An iron–sulfur cluster biogenesis domain protein from the Parcubacteria group presents a mixed surface to a binder. Methionines, valines, a proline and other hydrophobic residues form a broad greasy patch. Beside it lie a helix face of small and polar residues, a cysteine-containing loop that offers mostly backbone, and scattered basic side chains. A binder must bury the patch without leaving polar groups unsatisfied or setting like charges against each other. The starting binder is a nanobody of 126 residues. Everything described here is computed: a model predicts each structure, and a score on its interface, not a laboratory measurement, decides whether an edit counts as better or worse.

Target sequence: MTFFVADDAFDYIVEARNNAGKQHCDYMRVYIREDVKSCCGPAYGFEFAEYSEPQDYYLPFEKRGVGILRVLIDPKWKDILNNVEIVLVDMPMVPMGKGLKIKNPNVRSKCACGN

Starting nanobody sequence: DVQLVESGGGLVQAGGSLRVSCAASGRTSSIYLVGWFRQAPGKEREFVAAIYLAAGTTYYADSVKGRFTISRDSAKNTVYLQMNSLKPEDTAVYYCAAWRSLPVLDDNGLDSNSYWGQGTQVTVSS

Predicted complex (target, then binder):
């Protein structure tokens, strides 16, 4: 399983962890939002976690002078989250105007529901 | 899963003060960031202030810095915006927003991790 985090997205995530009071959480769980129904591809979630599960896919990231980020993925999301990249983007409707986007090669470019 | 209700809006004279509130219900334990936005007639919605609930770190738009204060009461699941030295230019609908997860765009360009209230009207008369 492969997974990519852009350099500026890494910095953003580590800062967000600190601001969330989650400095003790080395893990970040990346998942598909099952509570959100979407016609045109998945809705994503990120959760800082102190612990992993034995069956988790484990993808370590580190940047000297910034920190460590250990990505966890539940095996049920293996196929949909394979080869994704997390990038930093402008989001005007978020405080400080920045957020994340997942570039996902496993998602079709056109929506099946006619979008 | 998270519901936000703003209150405390009203009519106030220029130079006066007003406090608006954002009450959260539902799955509130996962909320880590709360922000206030405002929208005046004919203008785009703009950022006002934000607070990280755990760290208590706050951010303000330049136009309100020194006049507005964002704060939280964790026991009541409520975030406040104290607005002092109000100006007619502050007239807008004020919206509360909350994030349960890091802000992330889905493949449609939508932020599915944000929750918004209905807004409360603040009107500042000269």
């Amino acid at each position: 399983m492969t997974f990519f985090v852009a350099d500026d997205a890494f910095d953003y995530i580590v800062e967000a962890r600190n601001n969330a009071g989650k400095q003790h959480c080395d893990y970040m769980r990346v998942y598909i939002r099952e509570d959100v129904k979407s016609c045109c591809g998945p809705a994503y979630g990120f959760e800082f976690a102190e612990y992993s599960e034995p069956q988790d896919y484990y993808l370590p990231f580190e940047k000297r002078g910034v920190g460590i980020l250990r990505v966890l993925i539940d095996p049920k999301w293996k196929d949909i989250l394979n080869n994704v990249e997390i990038v930093l983007v402008d989001m005007p409707m978020v405080p400080m105007g920045k957020g994340l986007k997942i570039k996902n090669p496993n998602v079709r470019s056109k929506c099946a529901c006619g979008n | 899963d998270v519901q936000l209700v703003e209150s405390g809006g009203g009519l106030v004279q220029a130079g006066g003060s007003l406090r608006v509130s954002c009450a959260a219900s539902g799955r509130t334990s996962s909320i880590y960031l709360v922000g206030w936005f405002r929208q005046a007639p004919g203008k785009e919605r703009e950022f006002v202030a934000a607070i990280y609930l755990a760290a208590g770190t706050t951010y303000y738009a330049d136009s309100v810095k020194g006049r507005f204060t964002i704060s939280r009461d964790s026991a009541k699941n409520t975030v406040y915006l104290q607005m002092n030295s109000l100006k007619p230019e502050d007239t807008a609908v004020y919206y509360c927003a909350a994030w349960r997860s890091l802000p992330v765009l889905d493949d449609n360009g939508l932020d599915s991790n944000s929750y918004w209230g209905q807004g409360t009207q603040v009107t500042v008369s000269s």

Residues are numbered sequentially along each chain shown, not by an antibody scheme. In the starting design, the binder's CDR3 does most of the work. L102 packs against the target's I13, F46, F48 and L100, while L105 and P103 cover M91 and neighboring residues. CDR2 lies along the target's helix near N19 and A20, and framework residues F37, R45, F47 and W116 touch the M93 to P95 stretch. This design is the first current lead.

### Step 1: D111S

D111 sits late in the binder's CDR3, where it packs against the target's M91. The edit replaces this acid with a smaller, neutral serine. It is predicted to diminish binding, so the current lead stands. S111 makes no steady contact with the target. The likely reason is that serine is too short to keep the contact with M91, though a few contacts elsewhere in CDR3 shift as well.

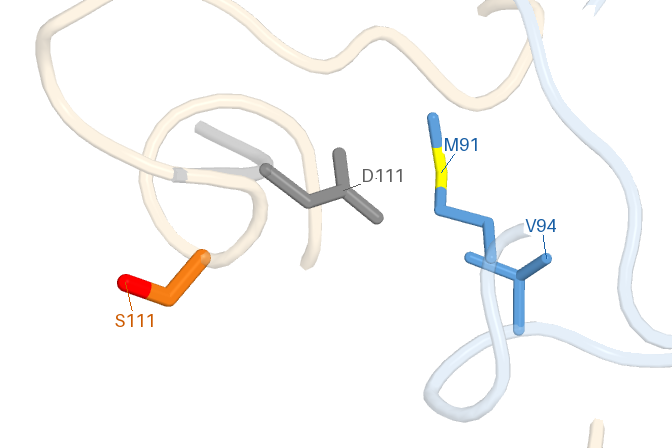
Close-up of D111S, with the old side chain in gray, the new one in orange and the target's M91 and V94 in blue. Each close-up shows one of several predicted models, with close polar atoms joined by dashes; the text goes by what most predictions agree on, which may be fewer bonds.

### Step 2: P103Q + D107L

Both edits fall in CDR3. P103 packs on the target's M91 and V94 and shares a backbone hydrogen bond with L100; D107 packs on V107. The pair is a poorer predicted binder than the current lead and is dropped. Q103 keeps V94 and the backbone bond and gains a hydrogen bond to Y12, but loses M91. L107 now packs on C40. A polar amide probably suits this hydrophobic patch less well than proline, but the pair does not show which edit does the harm.

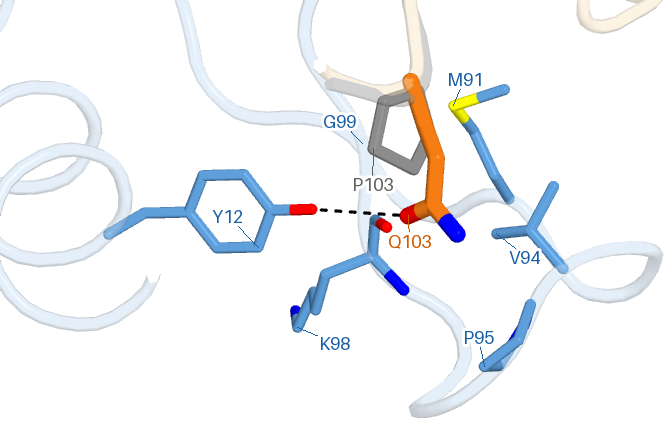
Close-up of P103Q with the target's Y12, M91, V94, P95, K98 and G99.

### Step 3: N108D

N108, in CDR3, packs on the target's C40 and hydrogen-bonds to its backbone. The edit swaps the side chain's amide for an acid of nearly the same size. It is predicted to improve binding, and D108 is carried forward in the new current lead. The acid still packs on C40 and now hydrogen-bonds to S38 and to the backbone of both C39 and C40. These added bonds are a plausible reason for the gain, not a proven one.

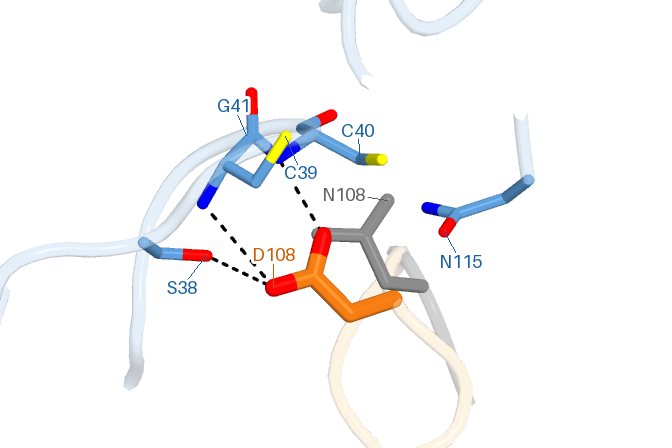
Close-up of N108D with the target's S38, C39, C40, G41 and N115.

### Step 4: D106F + Y115L

In the current lead, the binder's D106 only grazes the target's P42 and K101, while Y115 hydrogen-bonds to R33. Both CDR3 residues become hydrophobic. The predicted effect is to impair binding, and neither edit is kept. F106 does find contacts, packing on S38 and A43, but L115 has none that are steady, and D108 loses its bonds to S38 and the C40 backbone. A large greasy ring may simply be a poor replacement for a small acid at 106; the pairing leaves that unsettled.

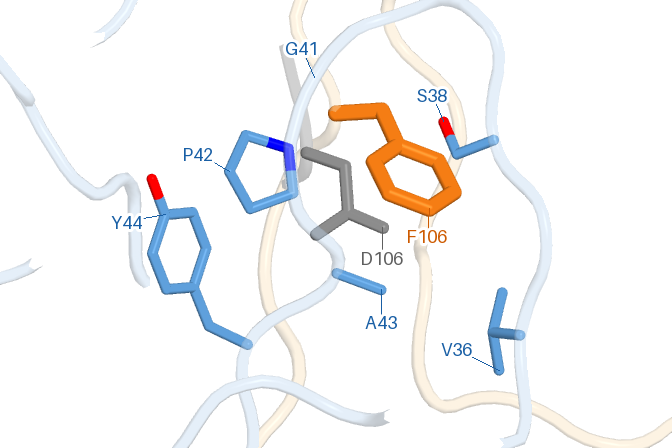
Close-up of D106F with the target's V36, S38, G41, P42, A43 and Y44.

### Step 5: D108S + Y115Q

D108 holds the bonds to the target's S38, C39 and C40 described above, and Y115 bonds to R33. The edits give both positions shorter, neutral polar side chains. Predicted binding stays about level, so the current lead is unchanged. S108 keeps only its packing on C40, and Q115 makes no steady contact. Losing so many hydrogen bonds without a clear penalty suggests that these bonds contribute less than their number implies, unless changes elsewhere compensate.

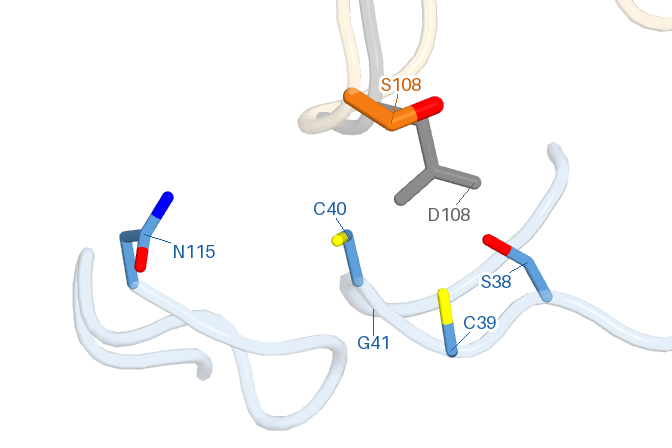
Close-up of D108S with the target's S38, C39, C40, G41 and N115.

### Step 6: Y59V

Y59 lies in CDR2 and packs on the target's M96. Valine is smaller and lacks both the ring and the hydroxyl. The model sees little difference between this variant and the current lead, which stays in place. V59 still packs on M96, so a modest hydrophobic side chain appears to be enough here.

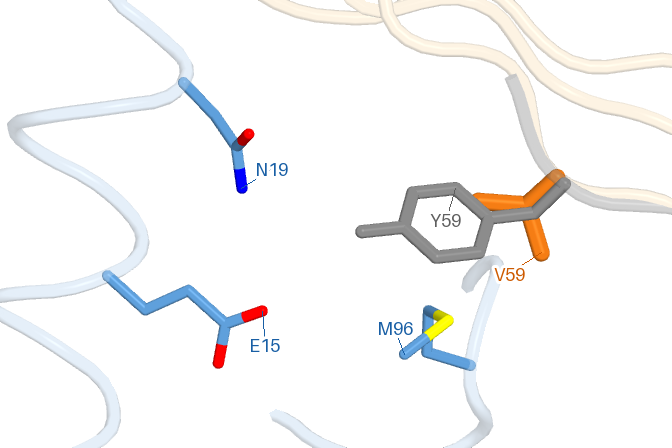
Close-up of Y59V with the target's E15, N19 and M96.

### Step 7: L105F

L105 is central to CDR3: it packs on the target's V89 and M91 and pairs with L100 through the backbone. The edit exchanges a branched aliphatic side chain for a larger aromatic one. The result is a far poorer predicted binder, and the edit is rejected. F105 keeps M91 and the backbone pairing but loses V89, and neighboring P103, D107 and D108 each lose a contact. The ring is probably too bulky for a space that leucine fills well.

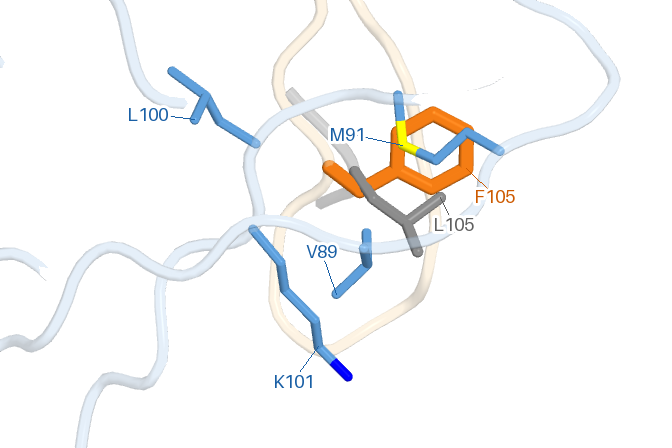
Close-up of L105F with the target's V89, M91, L100 and K101.

### Step 8: A54V

A54, in CDR2, packs on the target's A20. Valine adds a little hydrophobic bulk. Binding is predicted to hold about steady, and the current lead remains. V54 touches G21 as well as A20, so the site seems to have room for the extra bulk but to gain little from it.

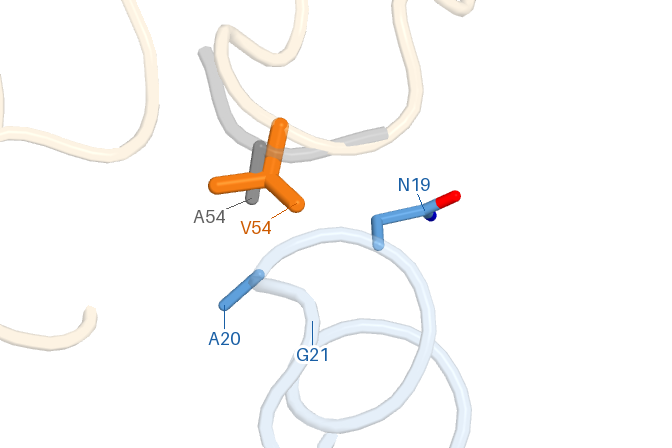
Close-up of A54V with the target's N19, A20 and G21.

### Step 9: L102A + D107R

L102 packs on the target's I13, F46, F48 and L100, while D107 packs on C40. The first edit cuts a side chain back to a stub; the second reverses a charge. Together they are predicted to diminish binding by a large margin, and the current lead stands. A102 hardly reaches the target. R107 gains hydrogen bonds to the backbone of C40, R108 and S109, which evidently do not make up the loss. The emptied hydrophobic contact is the likelier cause, although the pair does not isolate it.

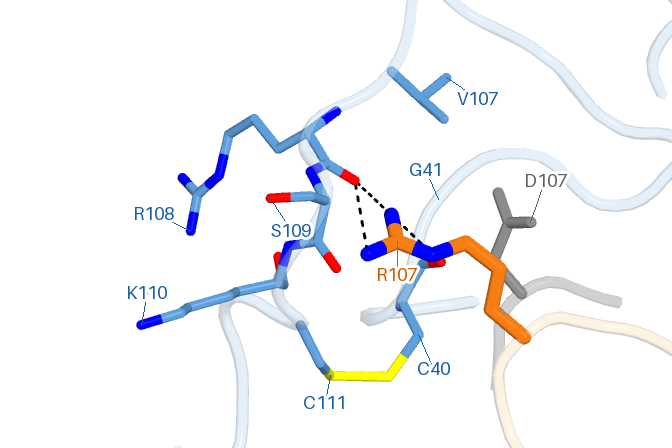
Close-up of D107R with the target's C40, G41, V107, R108, S109, K110 and C111.

### Step 10: D107S + Y115W

D107 again starts from its packing on the target's C40, and Y115 from its hydrogen bond to R33. One edit removes a charge; the other enlarges an aromatic ring. This pair is predicted to bind about as well as the current lead and does not replace it. S107 packs on C40, G41 and P42 and hydrogen-bonds to P42, while W115 has only slight contact with R33. The gains and losses may offset each other.

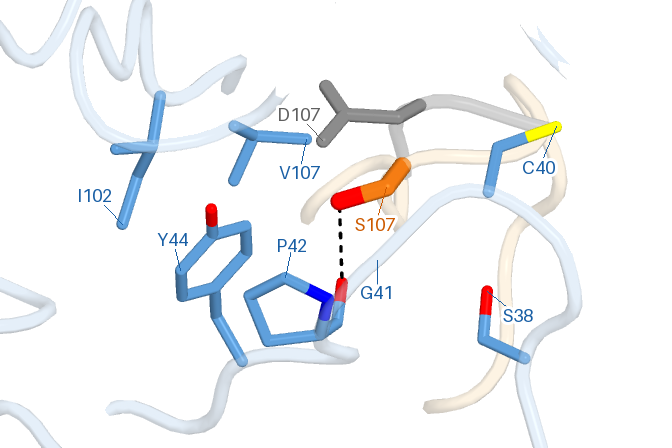
Close-up of D107S with the target's S38, C40, G41, P42, Y44, I102 and V107.

### Step 11: Y52V + Y59F

Both edits are in CDR2. Y52 packs on the target's N19 and M96, and Y59 on M96. One tyrosine loses its ring, the other only its hydroxyl. The pair is predicted to impair binding severely and goes no further. V52 packs on N19 and A20, and F59 keeps M96. Since Y59V alone made little difference, suspicion falls on the lost aromatic ring at 52, though the pair cannot confirm it.

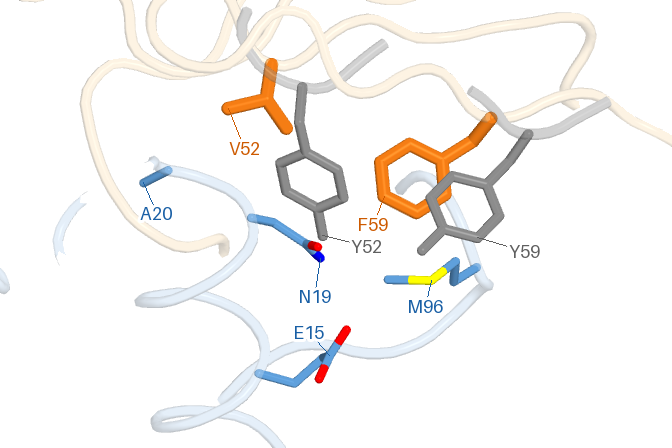
Close-up of Y52V and Y59F with the target's E15, N19, A20 and M96.

### Step 12: Y52W + D106N

Y52 still packs on the target's N19 and M96, and D106 still only grazes P42 and K101. The first edit enlarges an aromatic side chain; the second makes an acid neutral but keeps its size. The pair is predicted to boost binding, and both edits enter the new current lead. W52 packs on A16, N19 and A20 along the helix. N106 packs on A43 and hydrogen-bonds to the backbone of Y44. Broader aromatic cover and a new polar contact could each help; their shares are unknown.

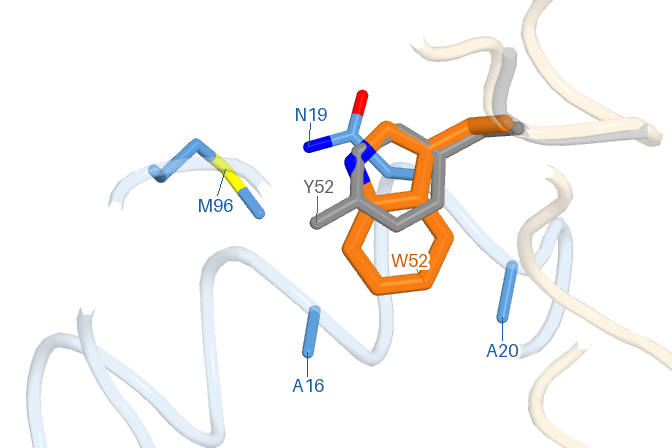
Close-up of Y52W with the target's A16, N19, A20 and M96.

### Step 13: D107K + D111E

In this lead, D107 packs on the target's C40 and forms a salt bridge with K101, while D111 packs on M91. The edits reverse one charge and lengthen the other acid. The pair is a poorer predicted binder and is set aside. K107 gains backbone hydrogen bonds to R108, S109 and K110, and E111 touches V94 as well as M91. A likely reason is that a basic side chain at 107 gives up the salt bridge and enters a region already rich in positive charge.

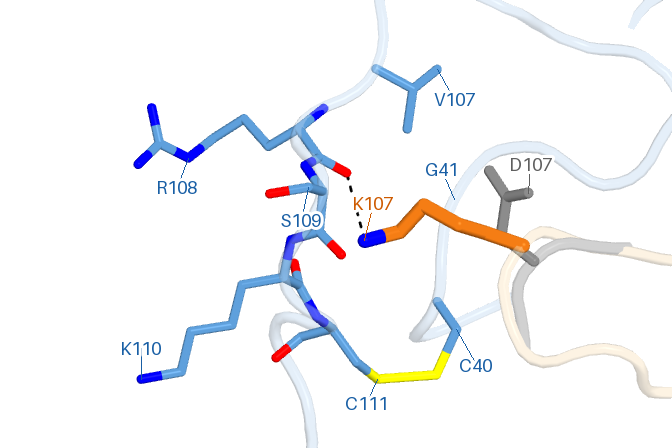
Close-up of D107K with the target's C40, G41, V107, R108, S109, K110 and C111.

### Step 14: R100T + L110K

R100, in CDR3, sits close to the target's R33, a like charge. L110 has no steady contact with the target. The edits make the first position neutral and the second basic. They are predicted to improve binding, and both are carried into the new current lead. Neither T100 nor K110 makes a steady contact. Relief of the repulsion at R33 is a reasonable inference, but the contacts give no account of what L110K does.

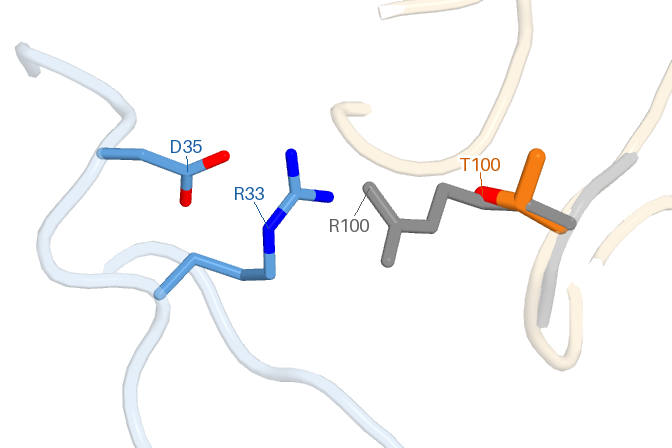
Close-up of R100T with the target's R33 and D35.

### Step 15: Y59V + D108H

Y59 packs on the target's M96; D108 packs on C40 and hydrogen-bonds to S38. Valine shortens the first side chain, and histidine puts a ring in place of the acid at the second. The pair is a poorer predicted binder, so the current lead is retained. V59 keeps M96, while H108 packs on C40 and C111 without the bond to S38. Y59V was nearly neutral alone, so D108H is the likelier problem, perhaps through its bulk, since the smaller serine held level in its own pair.

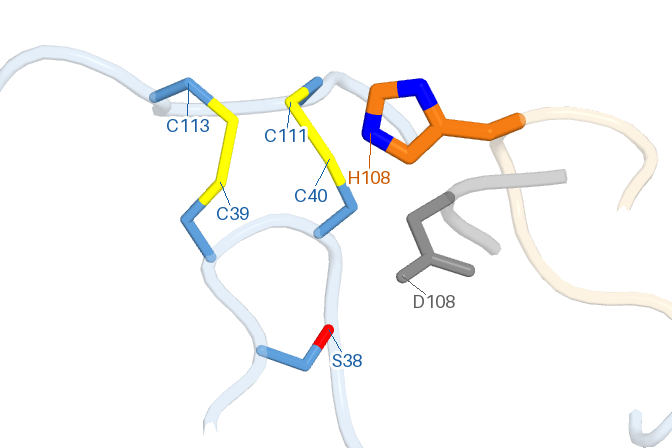
Close-up of D108H with the target's S38, C39, C40, C111 and C113.

### What this target wants from a binder

The best design overall is the lead from step 14, which carries N108D, Y52W, D106N, R100T and L110K. It is predicted to bind far better than the starting nanobody.

Final design sequence: DVQLVESGGGLVQAGGSLRVSCAASGRTSSIYLVGWFRQAPGKEREFVAAIWLAAGTTYYADSVKGRFTISRDSAKNTVYLQMNSLKPEDTAVYYCAAWTSLPVLNDDGKDSNSYWGQGTQVTVSS

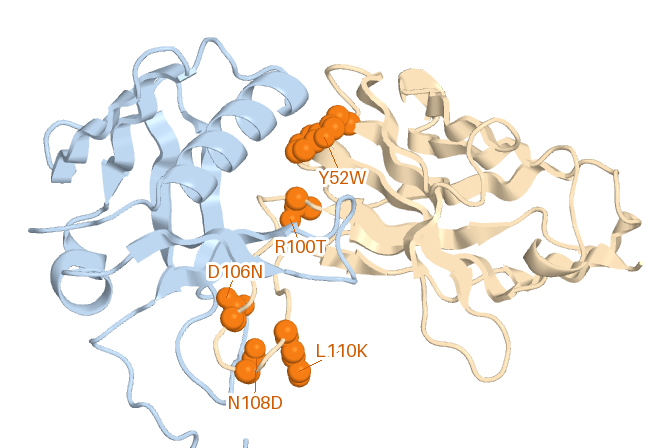
The whole final complex, with the target in pale blue, the binder in pale orange and the side chains that differ from the start as orange spheres.

The predictions favor a hydrophobic CDR3 core set against the target's strands. Leucine at 105 is the clearest case, because phenylalanine alone costs a great deal. Leucine at 102 and proline at 103 also look worth keeping, though each was tested only alongside another edit.

Over the target's helix, the predictions favor a large aromatic side chain at 52: tryptophan appears in a better pair and valine in a much worse one. Positions 54 and 59 are more forgiving, and valine alone is tolerated at either.

Near the cysteine loop, small polar or acidic side chains do best. Aspartate at 108 improves on asparagine; serine holds level in a pair, and histidine sits in a poorer one. At 106, asparagine belongs to a better pair and phenylalanine to a worse one. At 107, aspartate or serine seems acceptable, while leucine, arginine and lysine all appear in poorer pairs. Aspartate at 111 is best left alone, since serine there is predicted to weaken binding.

Charge needs care. The predictions give reason to avoid a basic residue at 100, facing the target's R33, and at 107, near its K101, R108 and K110, though paired edits leave both lessons provisional. Position 115 seems tolerant, with glutamine and tryptophan each in a level pair, even though tyrosine's bond to R33 is lost. The framework contacts with M93, V94 and P95 were never varied, so their importance remains untested.